The target is DNA polymerase III subunit psi from Gammaproteobacteria.

Target sequence: MQSRNEYLEALGIPDFLYSKIELVPETSAPLSFMVIELSSKDSFCETGKTRDLLVKMLASIELNLNNIHLASVELSSLDSFIKENPAQVVLVMDSTFKSDKPSLFSTYHPRDVIKDSSLKRDTWEILKRVKQCLK

Starting minibinder sequence: SDEEMAEILMRLVRAMKEGNRREFRRALEEFARKFGRKMARKLIRIIREYLPEEEFSPRAMVGALLFFLSQ

Here is the predicted structure of the unmutated complex.
């Protein structure tokens, strides 16, 4: 009772965490990086300018498409998709998405960066954080 | 092409890390010949803005330069 429940009670965390915490090993995350877009508009899953820019973004953190799992996932399906496809790090490339987890990042989609190159610095800062998390 | 640009940028980045001013100038002049003076000035601005940041490998620096120079 003390180790788990004392910590959770001090934080005021809801009771469902009491009943959920069992002596079960955590599922090991795959050693992979997943990049998600929330719309198929100008998709980076197809050849084209947005994929070409994505390749340069990944190169800036020493990655290429061979190291990456790409997916187009509707926002309504995102939570279930991530649960069914666990990855060490997930990057959602959509400016409206806000992450609530430490290994879940968000940044601008390449189609937005193509239209507004002033977004490149902010995009680069997020990519550097993704790189650090992949270490 | 991006491949040609990456090759010159790698020489330029390695020269910067080694303090080899002669090779740096040669690489920058070749860059300007192949991609134009406007692009070379843009390259210098990008280098000034990002060089003092953290430890970058030469490959990561070239990747970032390609990203910022694109379009």
């Amino acid at each position: 009772m003390q180790s788990r429940n004392e910590y959770l009670e001090a934080l005021g965390i809801p009771d469902f965490l009491y009943s959920k915490i069992e002596l079960v090993p955590e599922t090991s995350a795959p050693l992979s990086f997943m990049v998600i877009e929330l719309s198929s508009k100008d998709s980076f899953c197809e050849t084209g300018k947005t994929r070409d820019l994505l390749v340069k973004m990944l190169a800036s953190i020493e990655l290429n498409l061979n190291n990456i799992h790409l997916a187009s996932v509707e926002l309504s399906s995102l939570d279930s998709f991530i649960k069914e496809n666990p990855a060490q790090v997930v990057l959602v490339m959509d400016s409206t998405f806000k992450s609530d987890k430490p290994s879940l990042f968000s940044t601008y989609h390449p189609r937005d960066v193509i239209k507004d190159s002033s977004l490149k610095r902010d995009t680069w800062e997020i990519l550097k954080r993704v790189k650090q998390c992949l270490k | 092409s991006d491949e040609e640009m990456a090759e010159i940028l790698m020489r330029l980045v390695r020269a910067m890390k080694e303090g080899n001013r002669r090779e740096f100038r040669r690489a920058l002049e070749e860059f300007a010949r192949k991609f134009g003076r406007k692009m070379a000035r843009k390259l210098i601005r990008i280098i000034r803005e990002y060089l003092p940041e953290e430890e970058f490998s030469p490959r990561a620096m070239v990747g970032a330069l390609l990203f910022f120079l694109s379009q």

All structures and effects on binding described here are computed, not measured.

## Candidate 1: Ala60Trp + Ala64Tyr

Two alanines on the binder's fourth helix become aromatic: Ala60, which rests against target Glu62, and Ala64, which meets target Trp124. The calculation is essentially indifferent, so the starting sequence remains the working design.

Trp60 reaches target Trp124 and Lys131 and hydrogen-bonds to the target's Ser60 backbone, while Tyr64 hydrogen-bonds to target Arg121. However, the binder shifts, and its Glu53 and Phe56 lose target Lys128. The gains and losses may cancel.

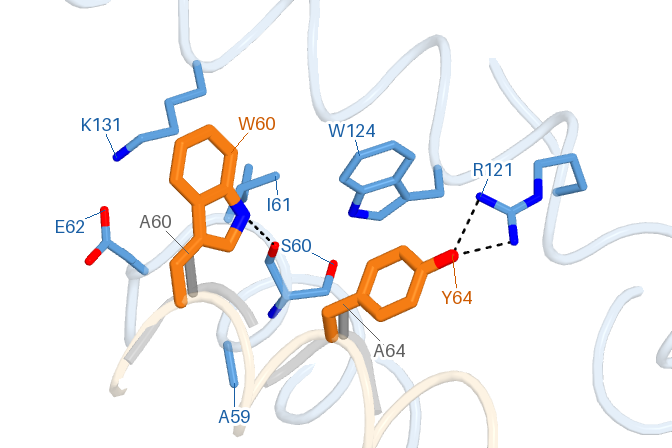
Ala60Trp + Ala64Tyr, with old side chains in gray, new ones in orange and target residues, including Ser60, Glu62, Arg121 and Trp124, in blue. In every panel, a dashed line is a polar contact in that particular model; the text goes by what most predictions agree on, which may be fewer bonds.

## Candidate 2: Phe67Tyr + Gln71Met

Binder Phe67 sits among target Leu53, Lys56, Met57, Lys120 and Thr123, while the terminal Gln71 grazes target Ile114 and Lys120. The pair comes out about level with the working design and is not kept.

Tyr67 adds a hydrogen bond to the target's Lys120 backbone but loses Thr123, and Met71 settles against target Ile114. These modest changes appear to bring no net benefit.

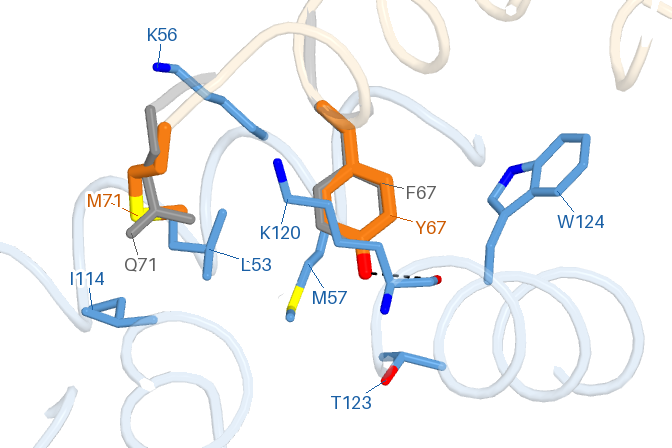
Phe67Tyr + Gln71Met near target Leu53, Met57, Ile114 and Lys120, with the old binder overlaid on the new pose.

## Candidate 3: Ser70Tyr

Ser70, just past the binder's fourth helix, touches target Lys56 and hydrogen-bonds to target Lys120 through both side chain and backbone. Tyrosine here is strongly favored by the calculation and enters the working design.

The backbone bond survives, and the ring lies against target Asp52, Leu53 and Lys56. Covering this extra stretch of helix probably outweighs the loss of serine's side-chain bond.

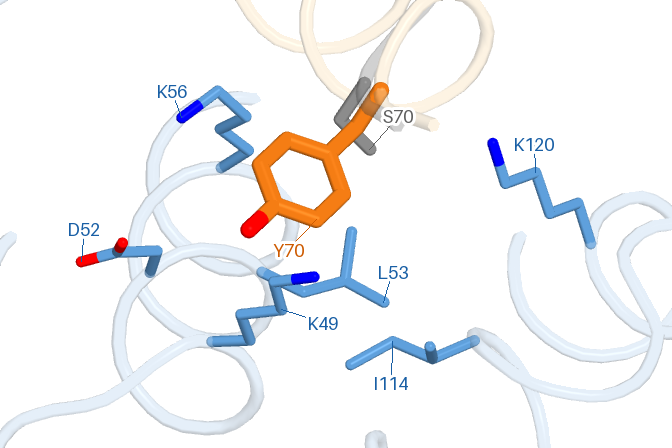
Ser70Tyr beside target Asp52, Leu53, Lys56 and Lys120, with the old binder overlaid on the new pose.

## Candidate 4: Ser57Arg + Leu66Tyr

Ser57, in a binder loop, hydrogen-bonds to target Glu62, and Leu66, on the fourth helix, leans on target Lys56. The calculation strongly disfavors the pair, which is dropped.

No reliable arrangement of the complex emerges. Either larger side chain might crowd the interface, but their effects cannot be separated.

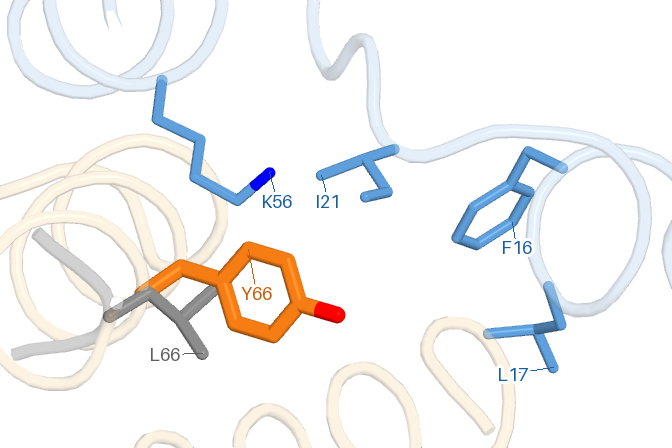
Leu66Tyr with target Phe16, Leu17, Ile21 and Lys56.

## Candidate 5: Phe67Trp

In the working design, Phe67 occupies a pocket lined by target Leu53, Lys56, Met57, Val113, Lys120 and Thr123. The larger ring is strongly disfavored by the calculation, so phenylalanine stays.

Trp67 gains target Trp124, Leu127 and a hydrogen bond to Ser60, but loses Val113, and binder Phe68 leaves target Arg121. The indole may fit the pocket poorly and disturb its neighbor despite the added contacts.

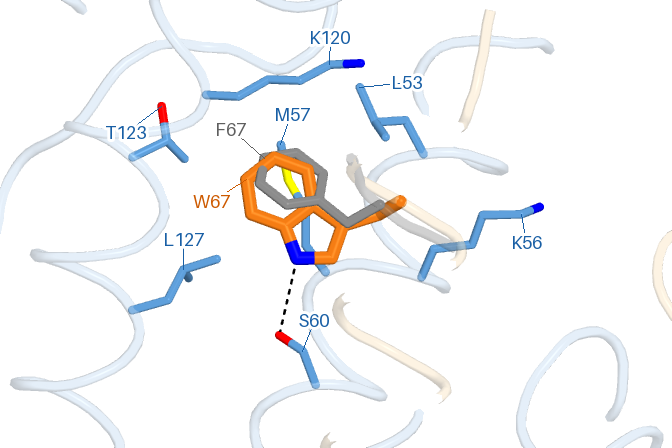
Phe67Trp among target Leu53, Met57, Ser60, Lys120, Thr123 and Leu127.

## Candidate 6: Leu69Lys

Leu69, at the end of the binder's fourth helix, only brushes target Lys120. The calculation disfavors lysine by a wide margin, and leucine is retained.

The binder cannot be placed with confidence, so contacts offer no explanation. A positive charge near target Lys120 could be repelled, or the leucine may support the binder's own fold.

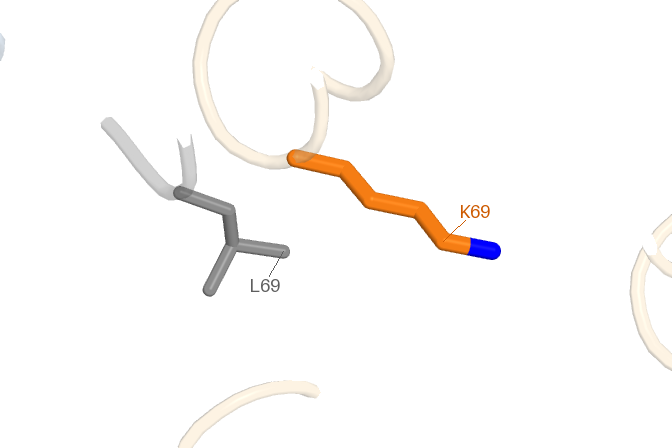
Leu69Lys, with no target residue close enough to be drawn.

## Candidate 7: Gly63Asn

Gly63, on the binder's fourth helix, makes glancing contact with target Lys56, Ala59 and Ser60. Asparagine is heavily disfavored by the calculation and is set aside.

Asn63 presses against target Ala59 and hydrogen-bonds to its backbone, while binder Leu66 loses target Lys56. Glycine probably lets the helices approach more closely than this side chain allows.

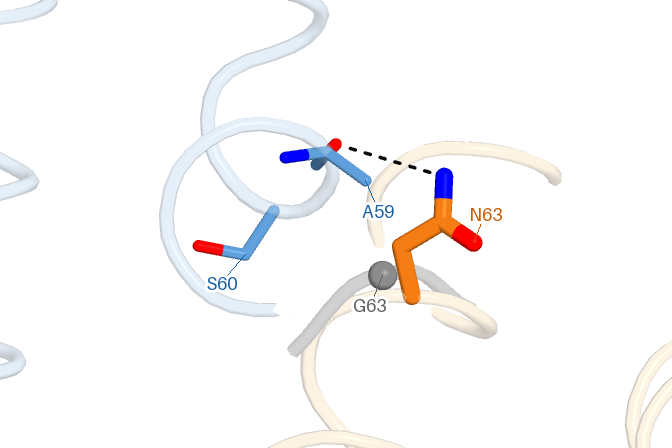
Gly63Asn opposite target Ala59 and Ser60.

## Candidate 8: Met16Tyr + Tyr50Ile

Met16, on the binder's first helix, has no lasting contact with the target, while Tyr50, on the third, lies against target Arg121. The calculation favors this candidate, and both substitutions join Ser70Tyr in the working design.

Ile50 now meets target Trp124, whose broad ring suits a branched hydrocarbon, and Tyr16 still makes no consistent contact. The new packing is a plausible cause, although neither substitution is tested alone.

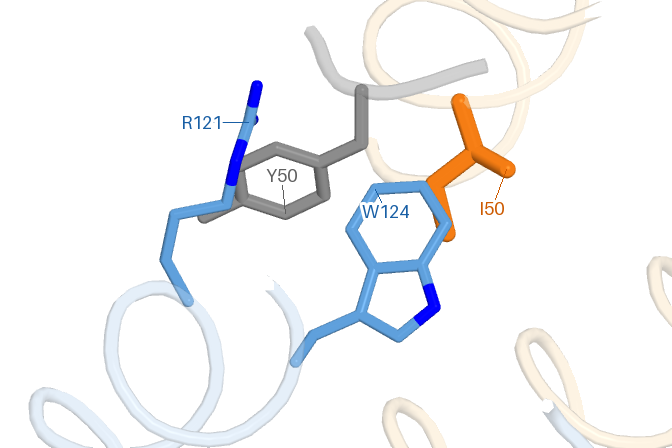
Tyr50Ile beside target Arg121 and Trp124.

## Candidate 9: Ala60Lys + Phe68Tyr

Binder Ala60 touches target Glu62. Further along the same helix, Phe68 lies across target Lys120, Arg121 and Trp124, with a backbone hydrogen bond to Lys120. Together the substitutions are strongly disfavored by the calculation, and neither is kept.

The predicted complex is too uncertain to interpret. Burying a hydroxyl at position 68 could be costly, but Lys60 could equally be responsible.

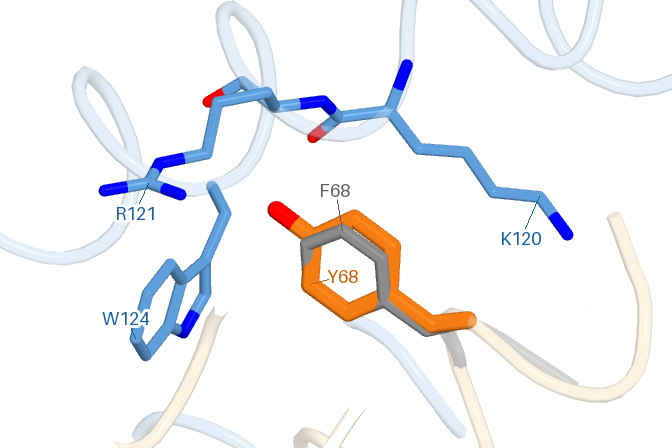
Phe68Tyr with target Lys120, Arg121 and Trp124, the candidate superimposed on the earlier design's pose.

## Candidate 10: Glu3Arg + Phe56Met

Glu3, on the binder's first helix, has no regular partner on the target, while the loop residue Phe56 contacts target Trp124 and Lys128. The result is roughly neutral, leaving the working design unchanged.

Arg3 finds no partner either, and Met56 keeps Trp124 but loses Lys128. Binder Phe67 trades target Val113 for Trp124. A flexible nonpolar side chain seems adequate at position 56, at least in this pairing.

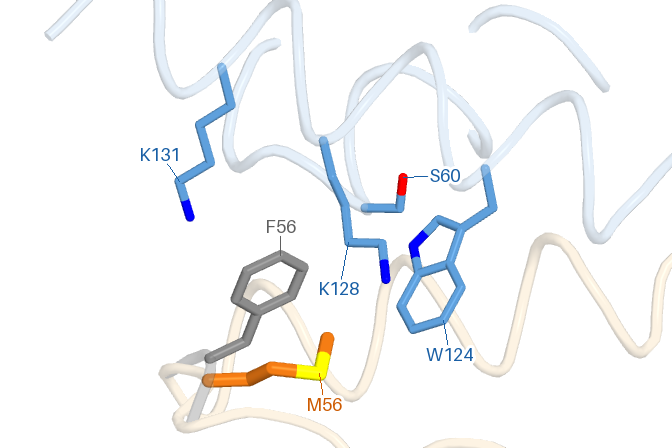
Phe56Met near target Ser60, Trp124, Lys128 and Lys131.

## Candidate 11: Glu3Arg + Ile50Asp

The same substitution at binder Glu3 now accompanies an acid in place of Ile50, which rests on target Trp124. This combination is sharply disfavored by the calculation and is discarded.

There is no dependable pose to inspect. Since Glu3Arg is tolerated in the previous candidate, suspicion falls on Asp50, which puts a charge where hydrocarbon met an aromatic ring.

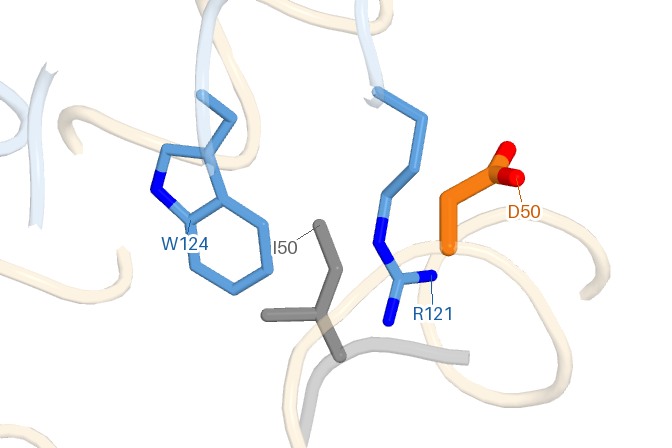
Ile50Asp with target Arg121 and Trp124, the candidate superimposed on the earlier design's pose.

## Candidate 12: Ala64Gln

The methyl group of binder Ala64 sits against target Trp124. The calculation disfavors glutamine, so alanine remains.

Gln64 retains Trp124 and hydrogen-bonds to the target's Ser60 backbone, while binder Phe67 exchanges target Val113 for Trp124. Size alone is an unlikely explanation, because tyrosine is tolerated here alongside Ala60Trp. The cost may lie in stripping water from an amide at a largely nonpolar site.

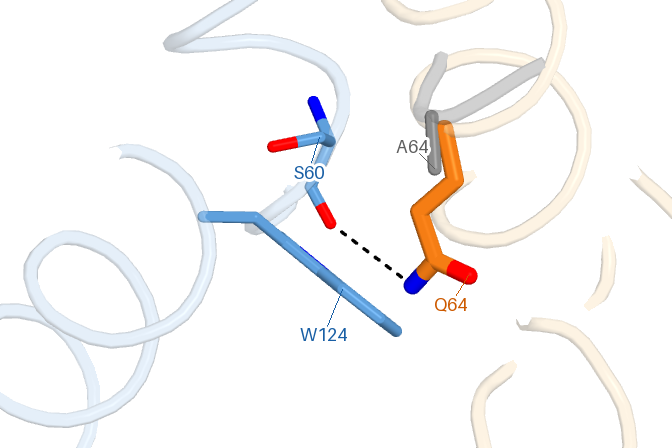
Ala64Gln beside target Ser60 and Trp124, with the old binder overlaid on the new pose.

## Candidate 13: Asp2Glu + Ile50Asp

Asp2, on the binder's first helix, forms a salt bridge with target Lys56, and Ile50 contacts target Trp124. The pair is strongly disfavored by the calculation and goes no further.

Glu2 preserves the salt bridge, but Asp50 only skims target Arg121 and Trp124. Binder Pro52 picks up Trp124, and Phe67 loses target Val113. Lost nonpolar packing at position 50 again looks the likelier cause.

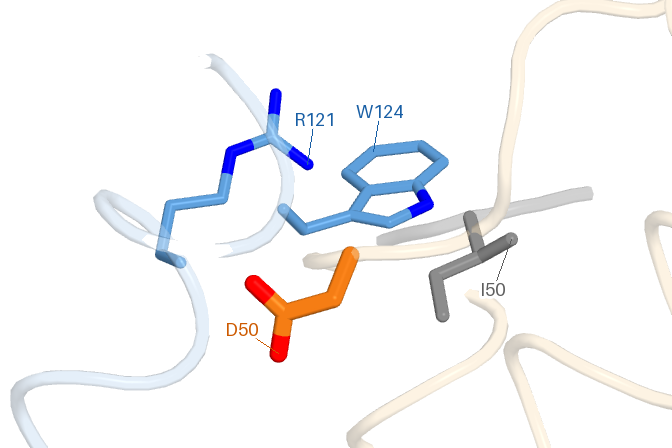
Ile50Asp near target Arg121 and Trp124.

## Candidate 14: Leu66Val

Binder Leu66, which lies against target Lys56, is shortened to valine. The calculation disfavors the substitution, and the working design keeps leucine.

Val66 still touches Lys56 and adds target Leu17, and the binder's first helix gains contacts with target Arg4 and Ile13. Binder Phe67 loses target Val113, but that also happens in the neutral candidate 10, so the contacts give no clear explanation. Valine's lower helix propensity may contribute.

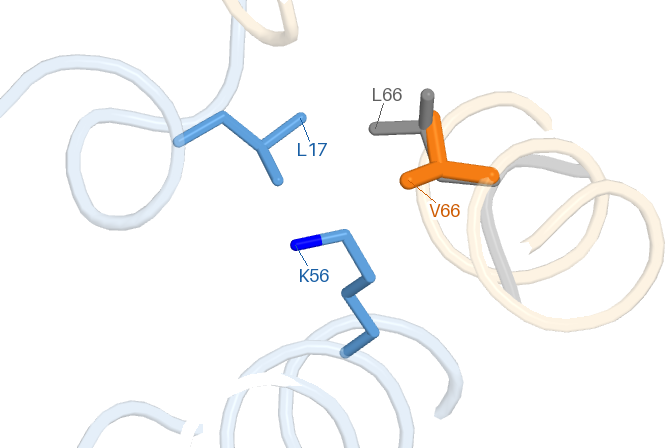
Leu66Val with target Leu17 and Lys56, the old binder overlaid on the new pose.

## Candidate 15: Asp2Glu + Tyr70Thr

Binder Asp2 pairs with target Lys56. Tyr70 covers target Asp52, Leu53 and Lys56, and hydrogen-bonds to the target's Lys49 backbone and, through its own backbone, to Lys120. The calculation strongly disfavors the candidate, and neither substitution is adopted.

Glu2 holds the salt bridge, and Thr70 keeps the Lys120 bond and adds one to Lys56. The ring's packing is gone, however, and the binder shifts, costing Leu66 its contact with target Lys56 and Phe68 its backbone bond to target Lys120. Together with Ser70Tyr, this suggests that the site prefers a large ring to a small polar group.

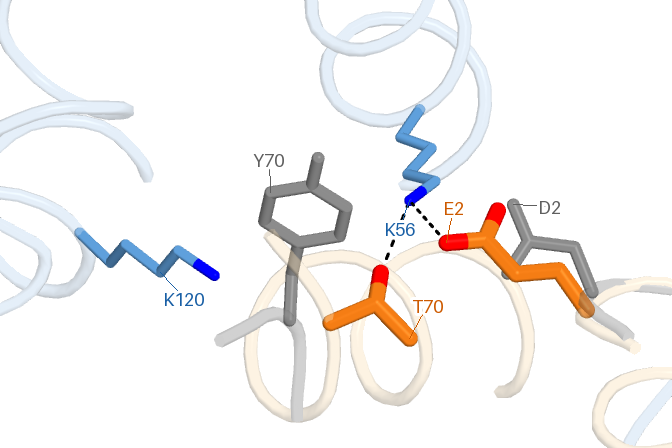
Asp2Glu + Tyr70Thr near target Lys56 and Lys120, with the old binder overlaid on the new pose.

## Candidate 16: Ile50Asp + Glu53Asp

On the binder's third helix, Ile50 touches target Trp124, and Glu53 forms salt bridges with target Arg121 and Lys128. The pair is disfavored by the calculation, and the working design stands.

Asp50 now pairs with target Arg121 and binder Pro52 meets target Trp124, but the shorter Asp53 has no stable contact. The new salt bridge may explain why the penalty is milder than in the other Ile50Asp candidates, though it apparently cannot replace what is lost.

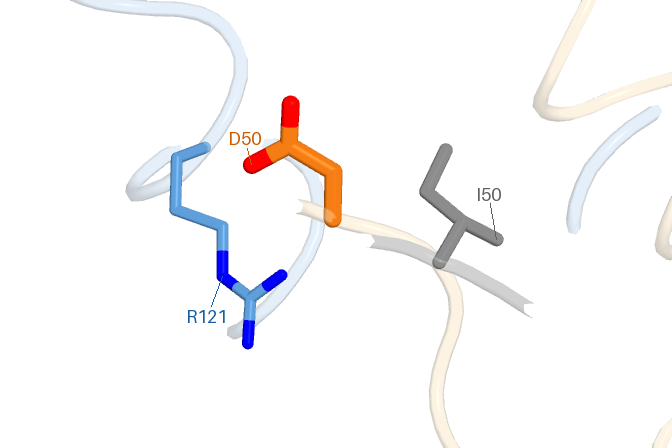
Ile50Asp beside target Arg121, with the old binder overlaid on the new pose.

## The resulting design

The best design overall carries Met16Tyr + Tyr50Ile + Ser70Tyr. The calculation strongly favors it over the start, and its interface is predicted with confidence.

Final sequence: SDEEMAEILMRLVRAYKEGNRREFRRALEEFARKFGRKMARKLIRIIREILPEEEFSPRAMVGALLFFLYQ

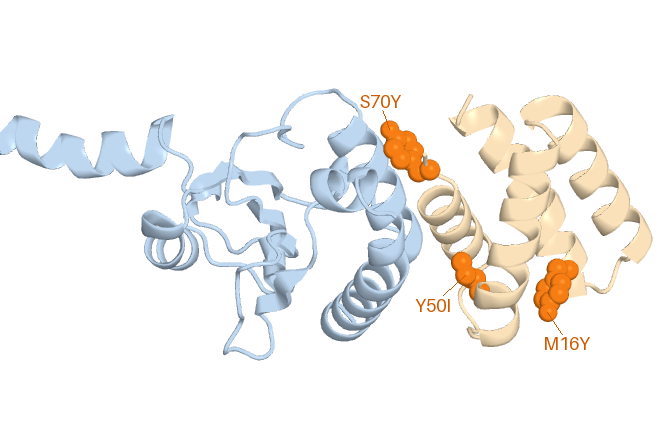
The final complex, with the target in pale blue, the binder in pale orange and the side chains that differ from the start as orange spheres.

## What the predictions favor

The modelled interface rests on the binder's fourth helix and the residues around it. The predictions favor phenylalanine over tryptophan at position 67, in the pocket by target Leu53 and Met57, with tyrosine tolerated in one pairing. Tyr70, lying over target Asp52, Leu53 and Lys56, is the only gain traced to a single substitution.

Target Trp124 appears to want nonpolar neighbors, supplied by binder Ile50, Phe56, Ala64 and Phe68, and methionine may also serve at 56. Polar contacts frame this core: binder Asp2 with target Lys56, binder Glu53 with target Arg121 and Lys128, and binder Ser57 with target Glu62. Binder Lys42 lies near the like charge of target Lys120, a possible weakness that remains untested.

The predictions also favor keeping binder Gly63, Leu66 and Leu69, even though Gly63 and Leu69 hardly touch the target. They argue against glutamine at 64, small polar residues at 70 and, on the evidence of paired substitutions, aspartate at 50. Across these candidates, an added hydrogen bond seldom improves predicted binding when it disturbs existing packing.